The target is an ACT domain-containing protein from Pseudomonadota: MSDCASFTVARFTVLAEAYPGLLSRVLEPFAKRDLTPDRLRAQREGEYLRVEIGLDAMPVEMLHLVAGNLGQIVGVLRVEAMEGRHIRLAA

The starting nanobody, numbered sequentially along its chain, is: QVQLQESGGGLVQPGGSLRLSCAASGSTSSINNMGWYRQAPGKQRELVAAISRSGSPDYADSVKGRFTISRDNAKNTVYLQMNSLKPEDTAVYYCTAWALREAKAYWGQGTQVTVSS

Computed backbone of the complex, before any changes:
């Protein structure tokens, strides 16, 4: 079979209500899939948190799975999942 | 390198069951997740199920409740139990292993599953 991997640069942006357990819940969909974020930013915006999570090499098929989990977190208002560039690997 | 060997495919009647197995060999310490894709004639390849090293599964919506993925880390083997099979499940099923730290995926040669009367 093809050794051309379907990996992409991915960025998730989560807008959610600010409460103490929110950030850990945002990270769980990544941790359960053995995905380590390459970048993480969280900024308080009044009663909300804006969280950005970046990965340099994310399996493309896991992108929508993670986005779906993020959207189901209590207090999440919006999830954007963007892929920047398809990474193709010869292996 | 990692080599993947699938087994367990075949012909089965609608409503039947099959169990696929995939054993990984070679440099297996780098493997994080394992899973299964399928590709039917004229269709794009789709992820069917994936399972992390800790045993956390993911499923495509089309197979939830019918398929179960499991993993034996000591044997570097992943299994796909396929129940309540439908003609729509007819496809070549490919085993996949991801080495996420290295952004690398390995693929088996595929095993045919045919669901037909």
């Amino acid at each position: 079979m093809s050794d051309c991997a379907s990996f992409t640069v991915a960025r998730f942006t989560v807008l959610a209500e600010a409460y103490p357990g929110l950030l850990s819940r945002v990270l769980e969909p990544f941790a359960k899939r053995d995905l380590t974020p390459d970048r993480l930013r969280a900024q308080r915006e009044g009663e909300y948190l804006r969280v950005e999570i970046g990965l340099d090499a994310m399996p493309v098929e896991m992108l929508h799975l993670v986005a779906g989990n993020l959207g189901q977190i209590v207090g999440v208002l919006r999830v954007e999942a963007m892929e920047g560039r398809h990474i193709r690997l010869a292996a | 390198q990692v080599q993947l060997q699938e087994s367990g495919g075949g012909l089965v009647q609608p409503g039947g069951s099959l169990r696929l197995s995939c054993a990984a060999s070679g440099s297996t310490s780098s493997i994080n997740n394992m899973g299964w894709y399928r590709q039917a004639p004229g269709k794009q390849r789709e992820l069917v199920a994936a399972i992390s090293r800790s045993g956390s599964p993911d499923y495509a919506d089309s197979v939830k409740g019918r398929f179960t993925i499991s993993r034996d880390n000591a044997k570097n083997t992943v299994y796909l139990q396929m129940n309540s099979l439908k003609p729509e499940d007819t496809a070549v099923y490919y085993c996949t292993a991801w080495a996420l730290r290295e952004a690398k995926a390995y693929w088996g040669q595929g095993t045919q599953v045919t669901v037909s009367s």

All structures and effects on binding here are computed predictions, not measurements.

What follows from the binder changes Asn33Val and Ala103Arg? In CDR1, Asn33 hydrogen-bonds to the target's Arg33 backbone and touches its Met62; in CDR3, Ala103 only grazes the target.

Prediction: The variant is inferior to its parent by the score. Arg103 meets target Ala57, while Val33 keeps Met62 but loses the hydrogen bond, a plausible cost.

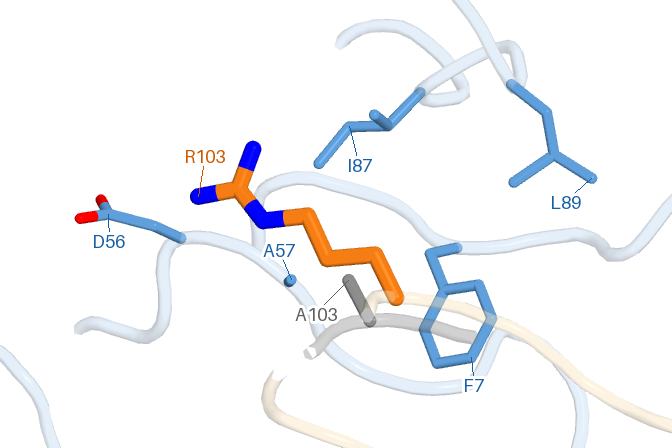
Ala103Arg, with the old side chain gray, the new one orange, and target residues including Asp56 and Ala57 blue. These views use one predicted model apiece and draw its polar contacts as dashes; the description keeps to bonds found in a majority of the models.

What if Ala103Arg comes with Ser56Tyr in CDR2, where serine rests against target Lys32?

Prediction: Superior by the score, this variant becomes the parent. Tyr56 hydrogen-bonds to target Lys32 and lies against it and Arg33, while Arg103 forms a salt bridge with target Asp56. An aromatic ring suits long basic side chains, though either change could contribute.

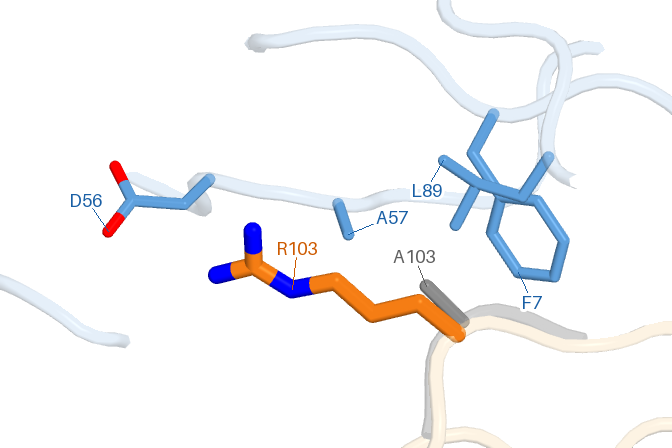
Ala103Arg beside target Phe7, Asp56, Ala57 and Leu89.

How do Ser52Val and Ser54Asp fare in CDR2? Ser52 hydrogen-bonds to the target's Lys32 backbone and touches its Arg33; Ser54 hardly reaches Lys32.

Prediction: The pair is far inferior by the score. No reliable pose emerges, so contacts cannot explain the result, although valine lacks the hydroxyl for Ser52's bond.

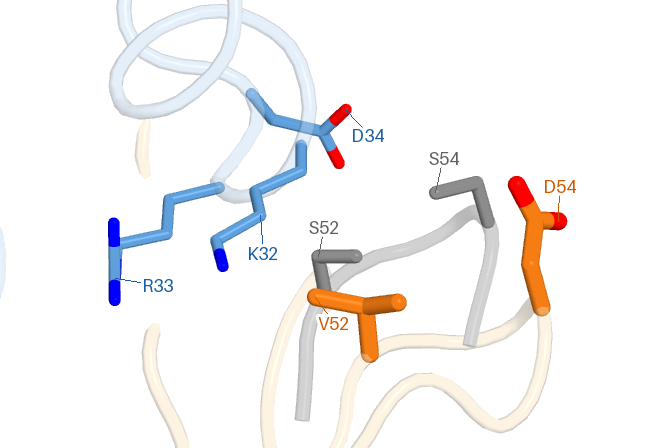
Ser52Val and Ser54Asp near target Lys32, Arg33 and Asp34.

What about Trp98Phe and Leu100Gln, at two CDR3 positions that both contact target Phe7 and Pro59?

Prediction: This variant is superior by the score, and both changes carry forward. Phe98 nestles among target Phe7, Leu35, Ala57, Met58 and Pro59. Gln100 touches Leu35 and hydrogen-bonds to the target backbone at Thr36 and Ala57. The smaller ring probably fits this hydrophobic patch better, while the amide satisfies nearby backbone groups.

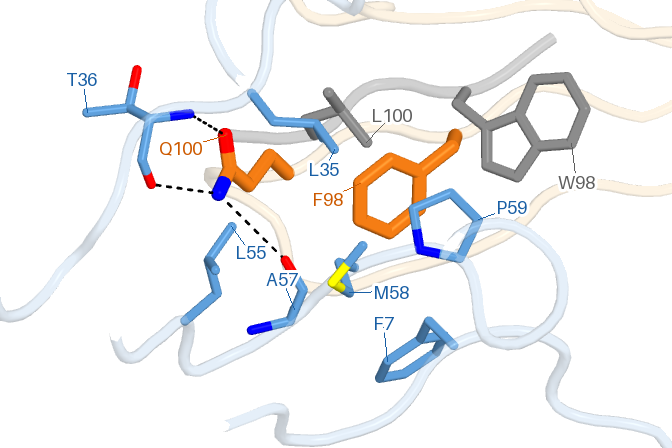
Trp98Phe and Leu100Gln among target Phe7, Leu35, Thr36, Ala57 and Pro59.

What do Tyr56Ser and Gln100Arg do? They replace the ring on target Lys32 and Arg33 and the amide bonded to target Thr36 and Ala57.

Prediction: By the score, the result is far inferior. Ser56 retains only packing against Lys32. Arg100 keeps both backbone bonds and adds a salt bridge to target Asp38, but binder Phe98 loses target Leu35 and Ala57. Lost packing may outweigh the new charge pair.

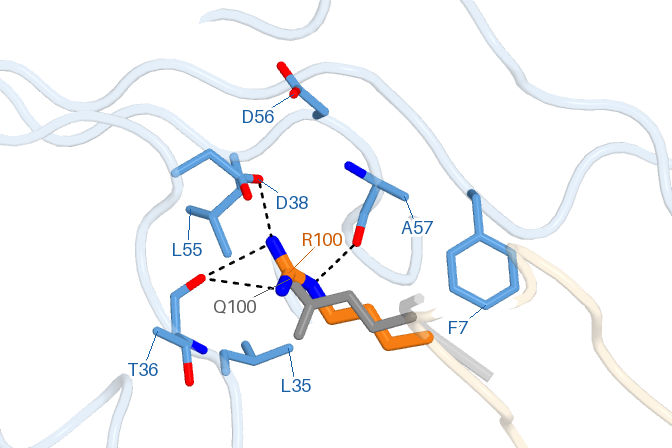
Gln100Arg with target Thr36, Asp38 and Ala57.

How does Asp58Ser with Ala105Tyr compare? Asp58 in CDR2 forms a salt bridge with target Arg33 and touches Leu65; Ala105 in CDR3 skims target Ser6 and Phe7.

Prediction: It is inferior by the score. Tyr105 now leans on Ser6 and Phe7, but Ser58 scarcely reaches the target. The added packing apparently cannot repay the salt bridge and losses elsewhere, including Gln100's bond to target Ala57.

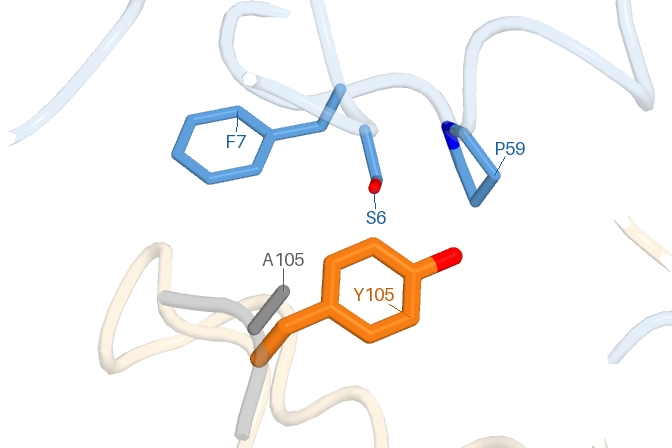
Ala105Tyr beside target Ser6, Phe7 and Pro59.

What happens with Arg53Tyr and Phe98Leu? Arg53 in CDR2 pairs with the charge of target Asp34, and Phe98 fills the hydrophobic patch.

Prediction: The variant proves far inferior by the score. Tyr53 trades the salt bridge for a hydrogen bond from its backbone, and Leu98 reaches only target Phe7 and Pro59. Both losses probably matter.

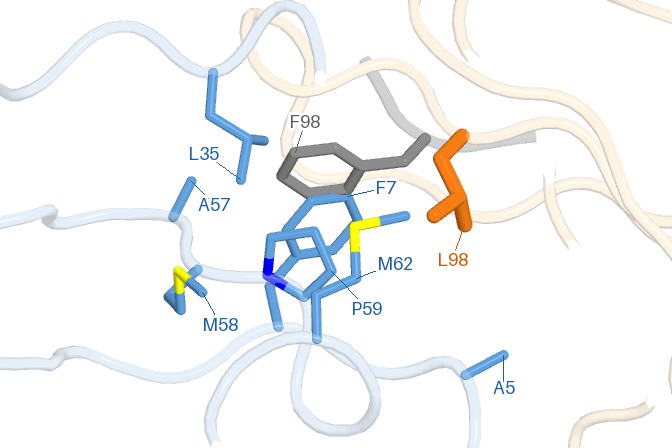
Phe98Leu among target Phe7, Leu35, Ala57, Met58 and Pro59.

And if Phe98Leu comes instead with Arg103Tyr, where arginine contacts target Ala57 and forms a salt bridge with Asp56?

Prediction: This pairing is inferior by the score. Tyr103 touches both residues without the salt bridge, and Leu98 again covers less of the patch, which suggests that leucine fills it poorly.

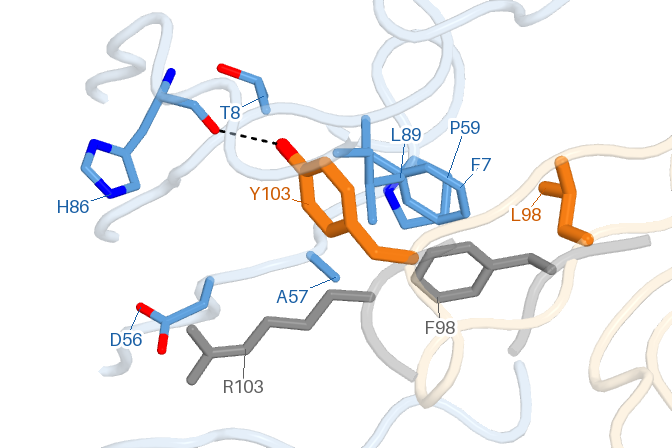
Arg103Tyr and Phe98Leu near target Phe7, Asp56, Ala57 and Pro59.

What comes of Asn33Tyr and Lys104Ile? Asn33 bonds to the target's Arg33 backbone, while Lys104 in CDR3 merely brushes target Phe7.

Prediction: The score marks this variant as inferior. Tyr33 lies against target Arg33 and Met62 without the hydrogen bond, and Ile104 stays peripheral. Bulk seems a poor substitute for that bond.

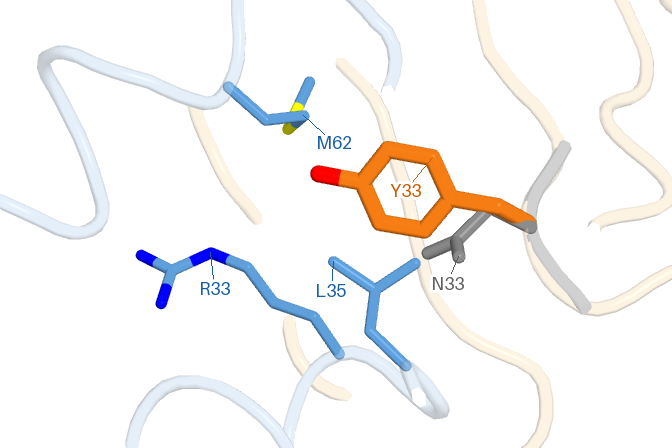
Asn33Tyr with target Arg33, Leu35 and Met62.

How does CDR1 respond to Asn32Arg and Asn33Val? Asn32 hydrogen-bonds to both backbone and side chain of target Asp34, next to Asn33's bond to target Arg33.

Prediction: The result is far inferior by the score. Arg32 still touches Asp34 and Val33 touches target Met62, but the asparagines' bonds vanish and Arg32 forms no salt bridge. The geometry of the short amides likely matters more here than charge.

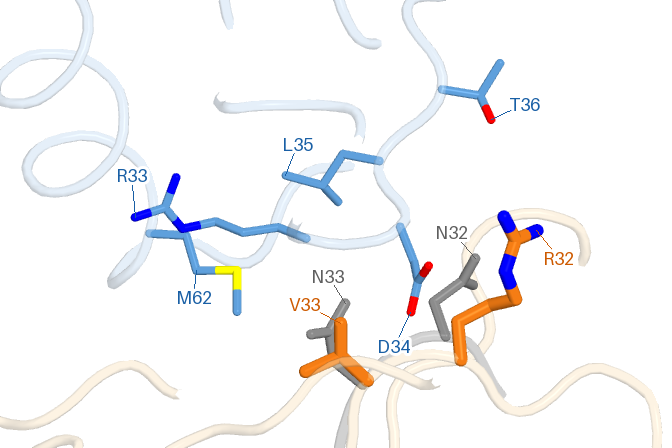
Asn32Arg and Asn33Val near target Arg33, Asp34 and Met62.

What is the effect of Asp58Leu and Phe98Val, which replace the charge partner of target Arg33 and the ring in the hydrophobic patch?

Prediction: Far inferior by the score, this variant cannot be placed on the target with confidence. There are no contacts to interpret, but removing both a charge and a ring may take away two anchors.

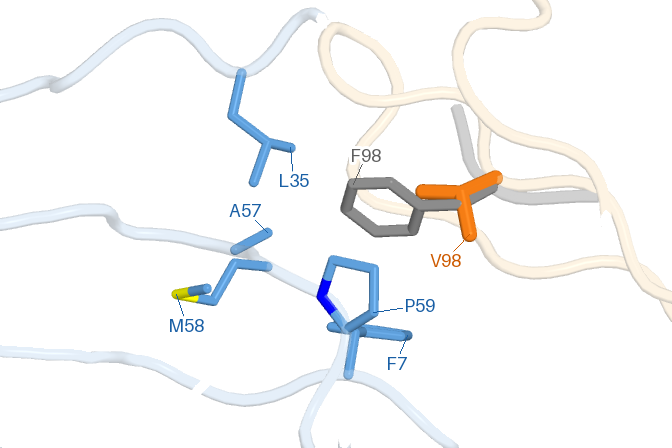
Phe98Val, laid onto the parent's pose, with target Phe7, Leu35, Ala57, Met58 and Pro59.

Where do Asn33Gln and Asp58Tyr lead? Both old residues engage target Arg33, and they also touch target Met62 and Leu65, respectively.

Prediction: They give a variant inferior by the score. Gln33 preserves the backbone bond but leaves Met62; Tyr58 keeps Leu65 but loses the salt bridge. Each position may need its polar contact and its packing together.

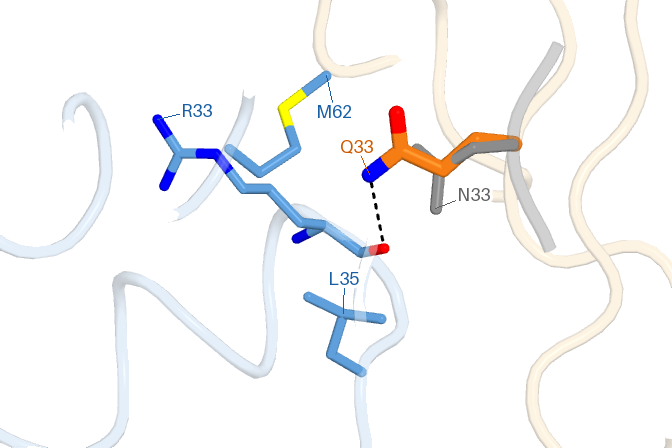
Asn33Gln beside target Arg33, Leu35 and Met62.

What about Ala99Ile and Arg103Gln in CDR3? Ala99 makes no consistent target contact, while Arg103 has its salt bridge to target Asp56 and touches Ala57.

Prediction: The variant is superior by the score and becomes the parent. Ile99 also lacks a steady contact, and Gln103 keeps only Ala57. Binder Arg53 gains packing against target Asp34, while Gln100 loses its bond to Ala57. These contacts do not explain the gain, but the Asp56 salt bridge appears dispensable.

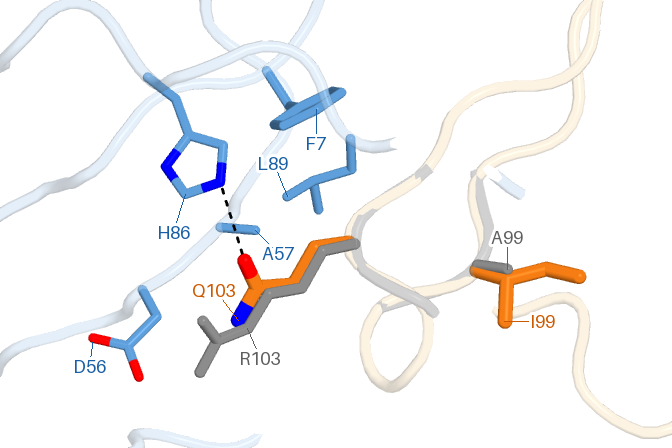
Ala99Ile and Arg103Gln with target Phe7, Asp56 and Ala57.

How do Asn32Tyr and Gln103Leu compare, given Asn32's bonds to target Asp34 and Gln103's contact with target Ala57?

Prediction: By the score they are far inferior. Tyr32 touches Asp34 without bonding, Leu103 makes little contact, and framework Tyr37 loses target Glu61. The missing hydrogen bonds are a likely cause.

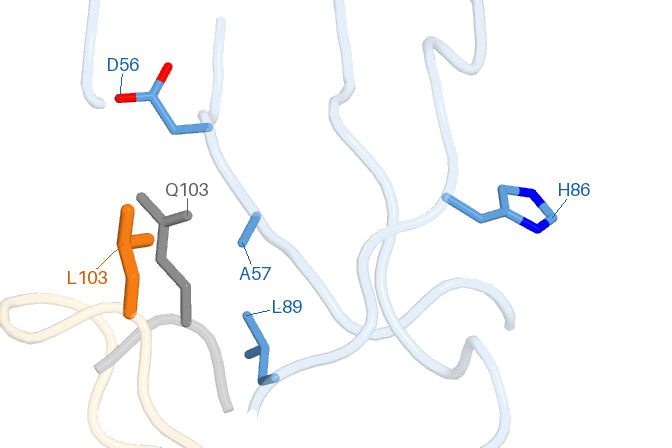
Gln103Leu near target Asp56, Ala57, His86 and Leu89.

What follows from Arg53Asn and Gln100Phe? Arg53 pairs with target Asp34; Gln100 touches target Leu35 and bonds to the Thr36 backbone.

Prediction: This variant is far inferior by the score. Asn53 hardly reaches Asp34, and Phe100 spreads over target Phe7, Asp34, Leu35 and Pro59 without the Thr36 bond. The pose shifts and both CDR1 asparagines lose their bonds to the target backbone, suggesting that the polar contacts hold the binder in register.

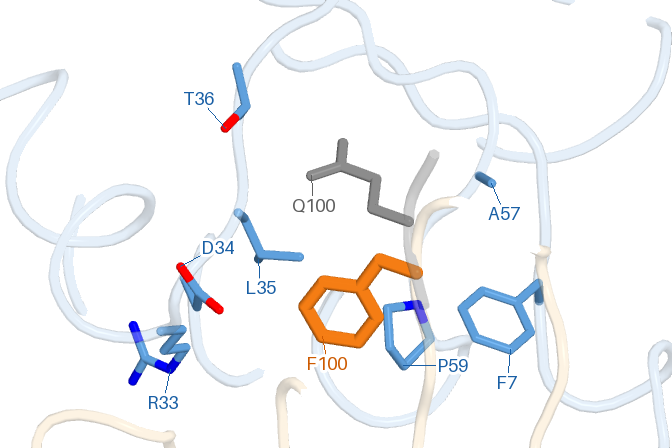
Gln100Phe among target Phe7, Asp34, Leu35, Thr36 and Pro59.

What if Tyr56Ser and Phe98Trp restore two starting residues, replacing the rings on target Lys32 and Arg33 and in the hydrophobic patch?

Prediction: The reversion is far inferior by the score. Ser56 merely touches Lys32. Trp98 contacts target Phe7, Pro59 and Met62 but misses Leu35, Ala57 and Met58, perhaps being too large to settle among them.

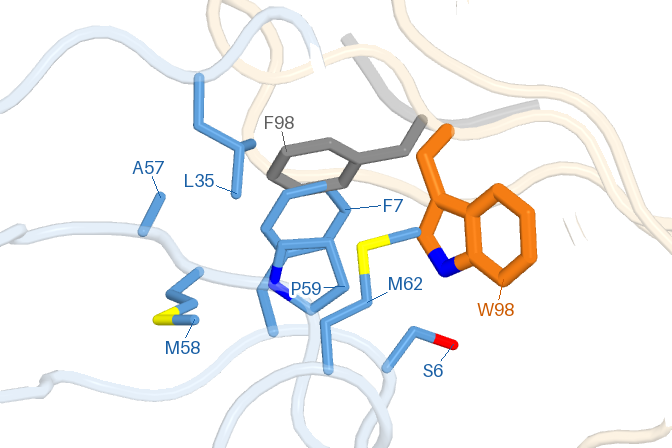
Phe98Trp with target Phe7, Leu35, Pro59 and Met62.

How do Phe98Tyr and Gln100Asp fare, adding a hydroxyl to the ring in that patch and a charge where glutamine meets target Leu35 and Thr36?

Prediction: Together they are far inferior by the score. Tyr98 bonds to the target's Ala57 backbone but packs only against Phe7. Asp100 bonds to Thr36 but leaves Leu35, and binder Asn32 loses its bonds to target Asp34. The new polar contacts seem not to offset these losses.

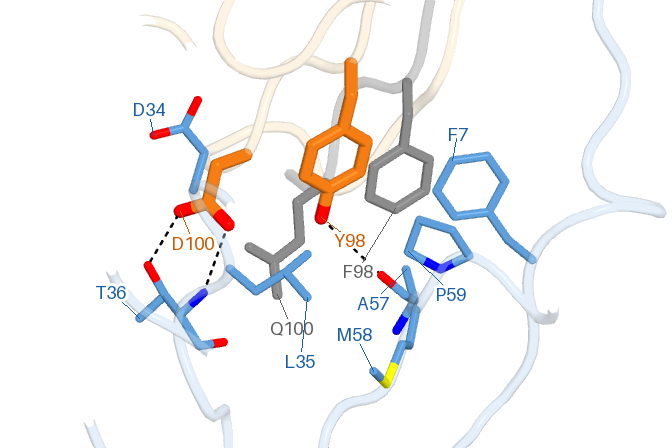
Phe98Tyr and Gln100Asp near target Phe7, Leu35, Thr36 and Ala57.

The best design, far superior to the start by the score, carries Ser56Tyr, Trp98Phe, Ala99Ile, Leu100Gln and Ala103Gln: QVQLQESGGGLVQPGGSLRLSCAASGSTSSINNMGWYRQAPGKQRELVAAISRSGYPDYADSVKGRFTISRDNAKNTVYLQMNSLKPEDTAVYYCTAFIQREQKAYWGQGTQVTVSS

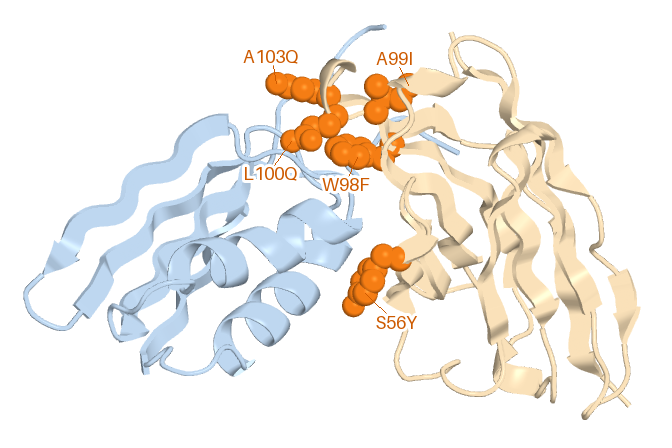
The final complex, with the target pale blue, the binder pale orange and side chains that differ from the start as orange spheres.

The predictions favor a binder with phenylalanine at 98, fitted to the target's Phe7, Leu35, Ala57, Met58 and Pro59, and glutamine at 100, bonded to the target's Thr36 backbone. Along target Lys32, Arg33 and Asp34, they favor short hydrogen-bonding side chains at binder Asn32, Asn33 and Ser52, a polar aromatic at Tyr56, and complementary charges at Arg53 and Asp58. Ile99 with Gln103 is also preferred, for unclear reasons. Because changes come in pairs, each individual preference is an inference.

The predictions argue against a larger, aliphatic or hydroxyl-bearing residue at 98, a charge or ring at 100, and giving up the hydrogen bonds and salt bridges along target Lys32 to Asp34 in exchange for bulk.